Q: The target is an aspartyl protease from Gammaproteobacteria, possibly a single domain of it, and the starting design is a 74-residue minibinder.

Target: MIKGYFNLRGELFFDIELKATDSSIVIVNALLDTGFTDWLAMNIQDIDSLGWSCIKTQEKQTAGGIIEFNHYAGTVFFDNQEMTIPVIGGGEFTHVLMGLQWLNNRRLVVDRKMDLLTLT

Starting design: RRDPVFLIRRGDRYFLDIDVDENGEERIVELPLSEEAARRLRRAPLDVWFDLEADGREFRVKRTKNGKYIIEIA

Predicted structure:
């Protein structure tokens, strides 16, 4: 059972560990965003500090212009498991975002009444 | 004033990278943390200041977005 937490605004956070290329482990609190359909999104500057190499760059057209996203393969530790996942980097991200892929074969419990946030 | 920093783990040891300003020169110094201090950082509520003792000194710390901490001398 993995226990998460709520911030003052009631947003959902879980800790994950990111493995930098120098083998240092960076501990981050990731915002669970059920509107994000992939694995992980982070600010590019934070990814650069991890040393992960960009695999490709993708552009997406928005009402405010063209936004550029970089794609990475990142190594993470979660629930005592090491795994390599797709990671999206962008200059506009203000949080480390966890997406819906983290819910595969897991049960998410969000209980504001009991102050309980878990993944099992 | 310090920039937000990550909690770093190397093996079973924990660190915060802090900027110090000595004689007008800024340096990055690794602040070693006890297991208790690291546990307090990982369990801290977001956006709430708290006191932390590390390396024989006292600091004020706030856990922030992006998994970073703001740390100041208490």
């Amino acid at each position: 059972m993995i226990k998460g937490y709520f911030n003052l605004r009631g947003e959902l956070f879980f800790d994950i560990e990111l493995k930098a290329t120098d083998s240092s482990i960076v501990i981050v609190n990731a915002l669970l965003d059920t509107g994000f359909t992939d694995w992980l999104a982070m600010n590019i500057q934070d990814i650069d500090s991890l040393g992960w190499s960009c695999i490709k760059t993708q552009e997406k057209q928005t009402a405010g212009g063209i936004i550029e996203f970089n794609h990475y393969a990142g190594t993470v530790f979660f629930d005592n498991q090491e795994m390599t996942i797709p990671v999206i980097g962008g200059g506009e991200f203000t949080h480390v975002l966890m997406g819906l892929q983290w819910l595969n074969n897991r049960r998410l419990v969000v209980d504001r009444k009991m102050d309980l946030l878990t993944l099992t | 004033r310090r920039d937000p920093v990550f909690l770093i783990r190397r093996g079973d040891r924990y660190f915060l990278d802090i900027d110090v300003d000595e004689n007008g020169e800024e340096r990055i110094v690794e602040l070693p943390l006890s297991e208790e201090a690291a546990r307090r950082l990982r369990r801290a509520p977001l956006d709430v200041w708290f006191d932390l003792e590390a390396d024989g000194r006292e600091f004020r710390v706030k856990r922030t977005k992006n998994g970073k901490y703001i740390i100041e001398i208490a």

How does this design sit on the target?

A: It has no reliably predicted placement, so no contacts can be assigned to it. All structures and binding effects here are computed, and none is measured in a laboratory. Each candidate is compared with the template, meaning the best design so far.

Q: What does L7R do, in the binder's first strand?

A: It is predicted to be harmful. It trades a hydrophobic side chain for a charged one, but neither version docks convincingly, so contacts cannot explain the drop. The starting design remains the template.

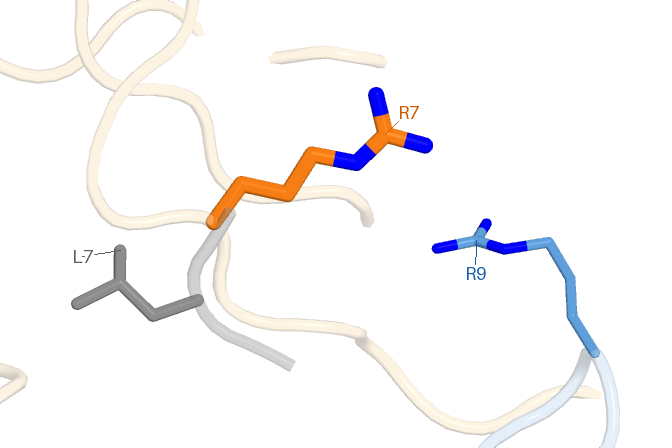
L7R near target R9, with the old binder laid onto the new pose, the old side chain gray, the new one orange and target residues blue. Each close-up shows one of several predicted models, with close polar atoms joined by dashes; a bond that most other predictions lack is treated as absent in the text.

Q: And R42E, in the binder's first helix?

A: Computed binding goes down. The charge flips from positive to negative, but with the placement uncertain before and after, no particular interaction can be blamed. R42 stays.

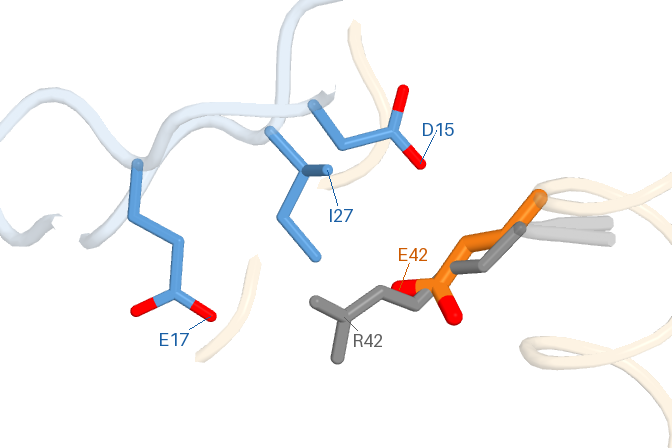
R42E with target D15, E17 and I27.

Q: What about F6L+K65T, in the first strand and a loop?

A: Predicted binding is much stronger, and the binder now has a well-defined position. Its L6 rests against target V26, and its T65 against target F13. Both new side chains are smaller, and threonine also removes a charge beside an aromatic ring, which may let the surfaces fit together. Since the changes come as a pair, neither can take the credit alone. This candidate becomes the template.

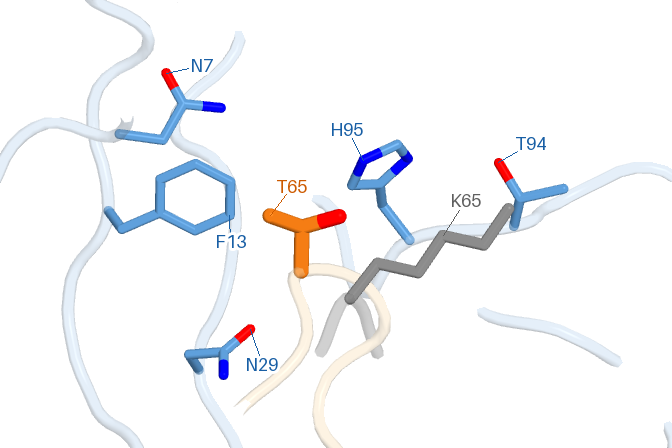
K65T with target N7, F13, N29, T94 and H95.

Q: How does L7I+T65N fare, in the same strand and loop?

A: It is predicted to impair binding. Like leucine, binder I7 touches target I27 and shares a backbone hydrogen bond with it. Binder N65, however, leaves target F13 to contact and hydrogen-bond with target N7 and L8.

Elsewhere, binder R42 gains a salt bridge to target D15 and contact with I27, and binder D47 meets target L8. But binder L46 loses target F13, and the backbones of binder T64 and G67 lose their hydrogen bonds to target N29. Those losses may outweigh the gains, though the two changes cannot be judged separately. Neither is kept.

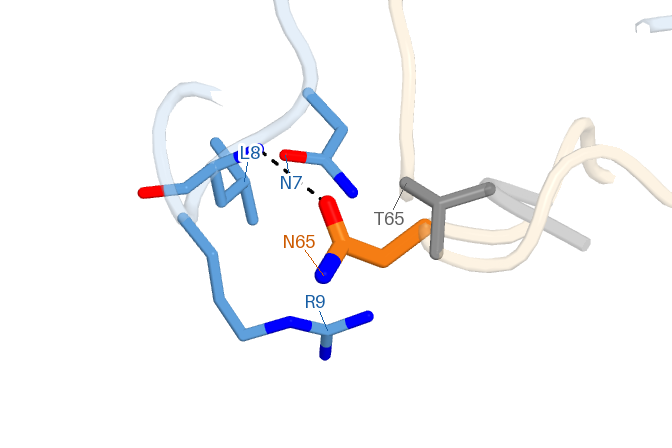
T65N with target N7, L8 and R9, the old binder laid onto the new pose.

Q: What happens with G67H, in the sixth strand?

A: Computed binding goes down sharply. In the template, the backbone of binder G67 hydrogen-bonds to target N29, whereas with histidine the binder has no dependable placement. Glycine needs little room and allows unusual backbone angles, and either property could matter here. G67 is retained.

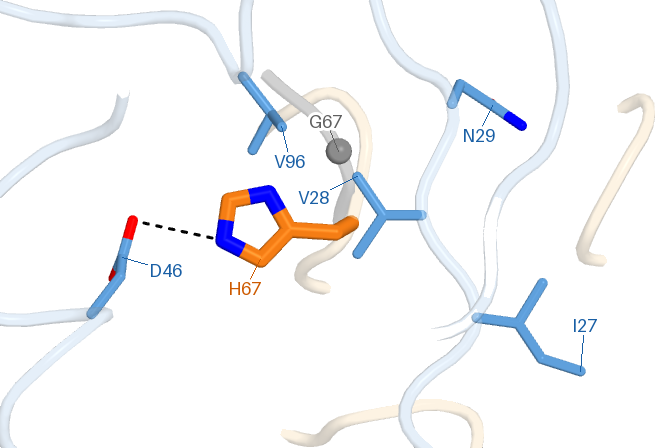
G67H with target I27, V28, N29, D46 and V96.

Q: And L7F+N66H, pairing a first-strand change with a loop change?

A: Predicted binding is weaker. Binder F7 preserves the backbone hydrogen bond and packing with target I27. Binder N66 only grazes target N29, T94, H95 and V96, while H66 hydrogen-bonds to the backbone of T94. Meanwhile target Y5 gains a hydrogen bond from the backbone of binder R42, but loses its packing with binder L46 and its hydrogen bond with binder R63. That exchange may be the cost, though it cannot be pinned on either change. The template stands.

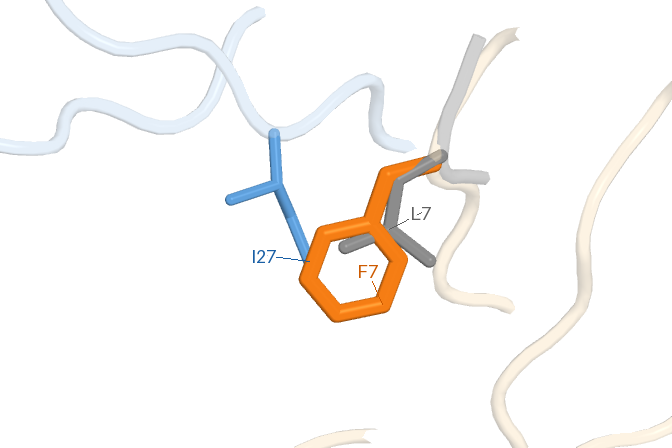
L7F with target I27.

Q: What does R10L do, further along the first strand?

A: It is predicted to be very harmful. Binder R10 lies against target S24 and hydrogen-bonds to it. A leucine side chain cannot make such a bond, and the candidate has no clear docking position. This suggests that the serine favors a polar partner, and R10 stays.

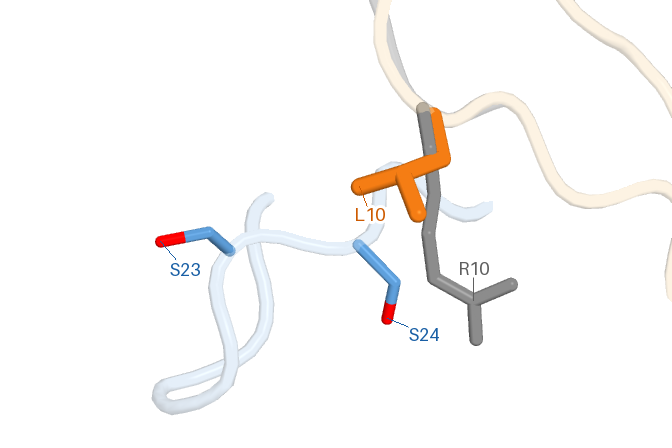
R10L with target S23 and S24.

Q: How about K68N, in the sixth strand?

A: Predicted binding is far weaker. Binder K68 forms a salt bridge with D46, on a target helix. Asparagine is shorter and neutral, and with it the binder's placement becomes uncertain. The charge pair probably helps anchor this part of the binder, and the lysine is kept.

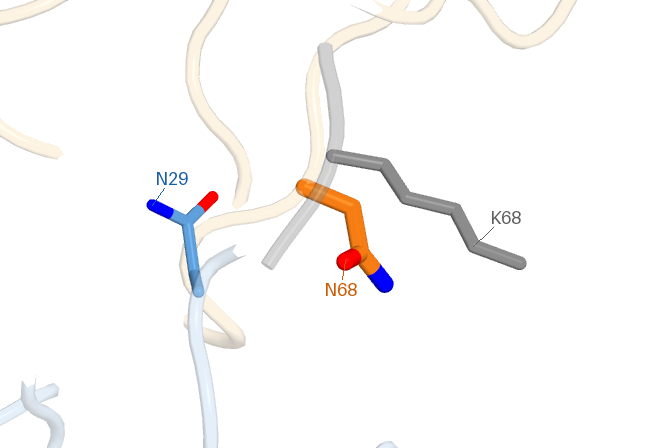
K68N with target N29, the old binder laid onto the new pose.

Q: Back in the first strand, what comes of R9H?

A: It is predicted to impair binding severely. Both residues touch target I25 and pair with its backbone, but the arginine's salt bridge to target E17 becomes a hydrogen bond with histidine. Binder H9 and R42 both pick up contact with target I27, apparently without making up the difference. A shorter, mostly neutral ring seems a poor substitute beside this glutamate, so R9 remains.

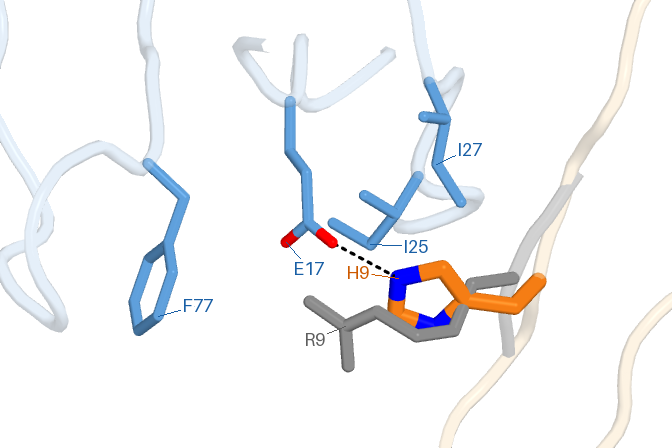
R9H with target E17, I25, I27 and F77.

Q: And I8P, next door?

A: Computed binding goes down, and the binder sits differently. Binder I8 rests on target V26, whereas P8 meets target H95. Proline lacks a backbone amide hydrogen and fits poorly within strands, so it may distort the stretch that pairs with the target. The change is dropped.

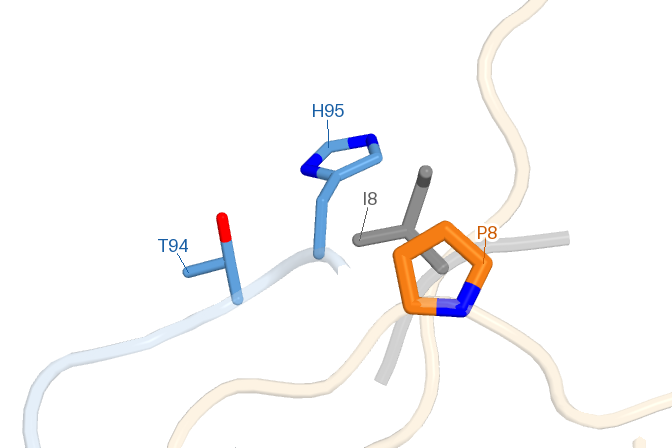
I8P with target T94 and H95, the old binder laid onto the new pose.

Q: What does L7G do in that strand?

A: It is predicted to be strongly harmful. Binder L7 holds target I27 through both packing and a backbone hydrogen bond, and with glycine no trustworthy arrangement emerges. Glycine could in principle make the same bond, so the likelier causes are the missing hydrophobic side chain and a floppier strand. L7 stays.

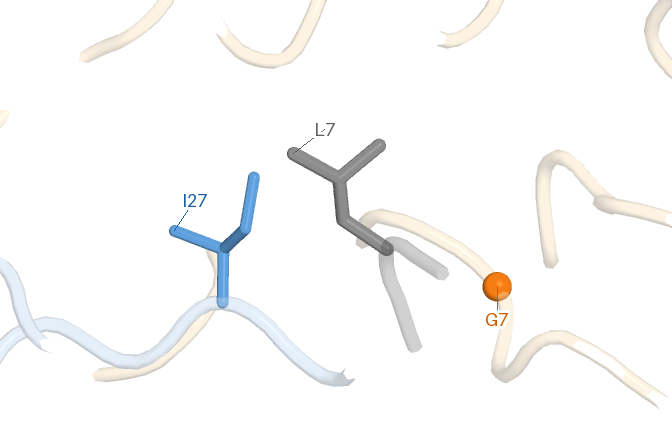
L7G with target I27.

Q: How does R42Y fare, in the helix?

A: Predicted binding is much weaker. Binder R42 only brushes target D15, E17 and I27. Tyrosine still brushes D15 and I27, and binder I8 loses contact with target V26. Such small shifts hardly explain so large a drop. A positive charge may be useful near the two acidic residues, which would also fit the result for R42E. The template keeps its arginine.

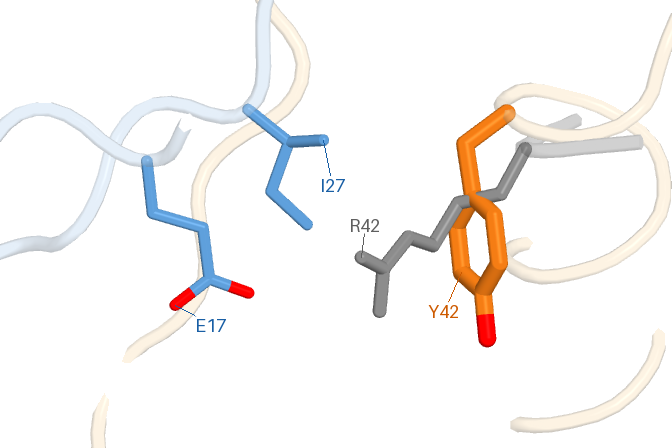
R42Y with target E17 and I27.

Q: What about T64L, in the fifth strand?

A: It is predicted to improve binding. Binder position 64 hydrogen-bonds to target N29 through its backbone with either side chain. Another backbone bond to N29 shifts from binder G67 to T65, and binder I8 loses contact with target V26. The leucine gains no contact of its own, so the interface gives no clear reason for the benefit. T64L joins F6L and K65T in the template.

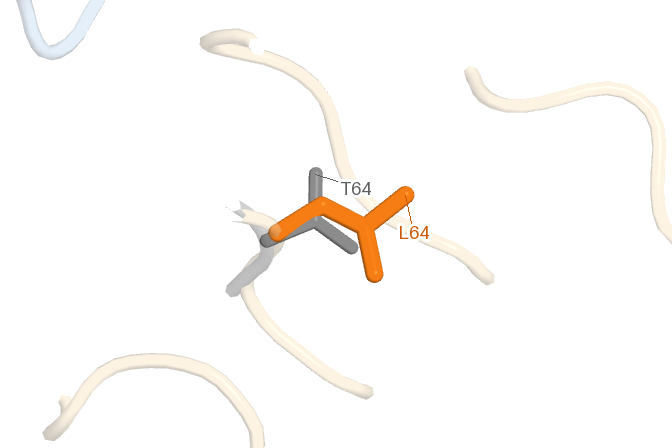
T64L, with no target residue close enough to be drawn.

Q: And I73E, in a loop near the binder's C-terminus?

A: It is predicted to be harmless, leaving binding about the same. Neither side chain makes lasting contact with the target, which probably explains why a new charge matters so little. The change is not carried forward.

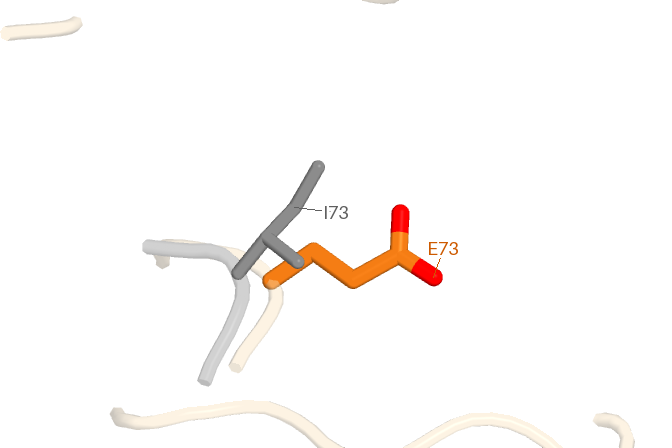
I73E, with no target residue near enough to show.

Q: What happens with V5A, early in the first strand?

A: Computed binding goes up. Neither valine nor alanine steadily touches the target, but binder I8 regains its contact with target V26. The smaller side chain may let the strand settle more favorably, although that indirect effect is only an inference. V5A enters the template.

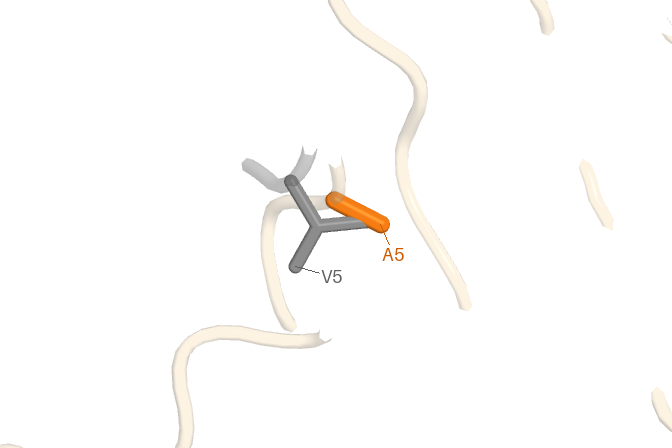
V5A, with no target residue within drawing range.

Q: How does R9V compare, in the same strand?

A: It is predicted to be harmful. Binder V9 keeps the backbone bond to target I25, but its packing moves to target I27 and the salt bridge to E17 disappears. Binder R42 now pairs with E17 and touches I27, while binder Y14 loses its contact with I27.

As with R9H, giving up the salt bridge from position 9 appears costly. The substitute pairing by R42 may be why this drop is milder, though the two candidates come from different templates. R9 is kept.

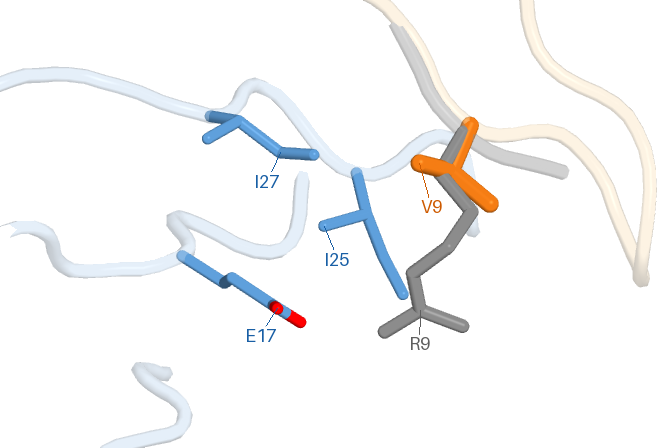
R9V with target E17, I25 and I27.

Q: And R63W, in the fifth strand?

A: Computed binding goes down steeply. Binder R63 hydrogen-bonds to target Y5 and forms a salt bridge with target D15. Tryptophan gives up both and leans on target N29, and binder T65 loses its hydrogen bond to target H95. A bulky neutral ring seems unable to replace these polar links, so the template is unchanged.

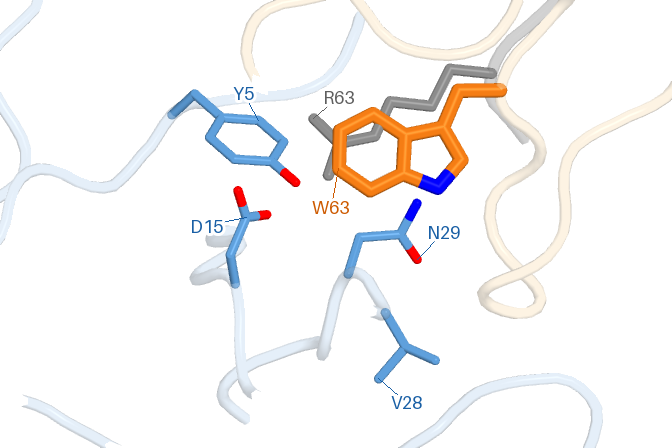
R63W with target Y5, D15, V28 and N29.

Q: Which design comes out best overall?

A: The one carrying V5A+F6L+T64L+K65T. Its predicted binding is far stronger than that of the starting design, and its interface is modelled with confidence.

Final design: RRDPALLIRRGDRYFLDIDVDENGEERIVELPLSEEAARRLRRAPLDVWFDLEADGREFRVKRLTNGKYIIEIA

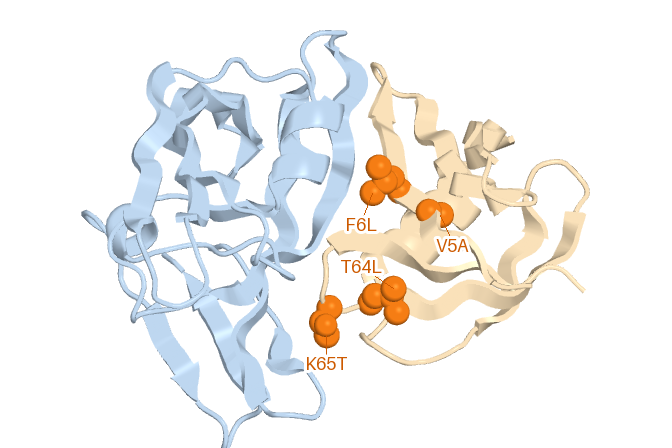
The whole final complex, with the target pale blue, the binder pale orange and the side chains that differ from the start as orange spheres.

Q: So what does this target want from a binder?

A: The predictions favor a binder strand that pairs with the target's strand, with backbone hydrogen bonds from binder L7 to target I27 and from binder R9 to target I25. Hydrophobic packing accompanies that pairing: binder L6 and I8 cover target V26, while binder L7 and Y14 cover I27.

They also favor long, positively charged side chains facing the target's acidic and polar residues. Binder R9 pairs with target E17, binder R63 with target D15 and Y5, binder K68 with target D46, and binder R10 with target S24. Arginine is preferred at binder position 42 as well, despite its light contact.

At a second patch, binder L46 lies against target Y5, N7 and F13, and the small, polar binder T65 touches F13 and hydrogen-bonds to target H95. In the final model, target N29 is held by the backbones of binder L64 and, once again, G67. Leucine at binder position 64 and alanine at 5 are predicted to be helpful, perhaps indirectly.

The predictions argue against replacing those positive side chains, putting glycine or proline in the pairing strand, or adding bulk at binder G67. They also caution against trusting a change just because it adds contacts, since several candidates gain new ones and still have weaker computed binding.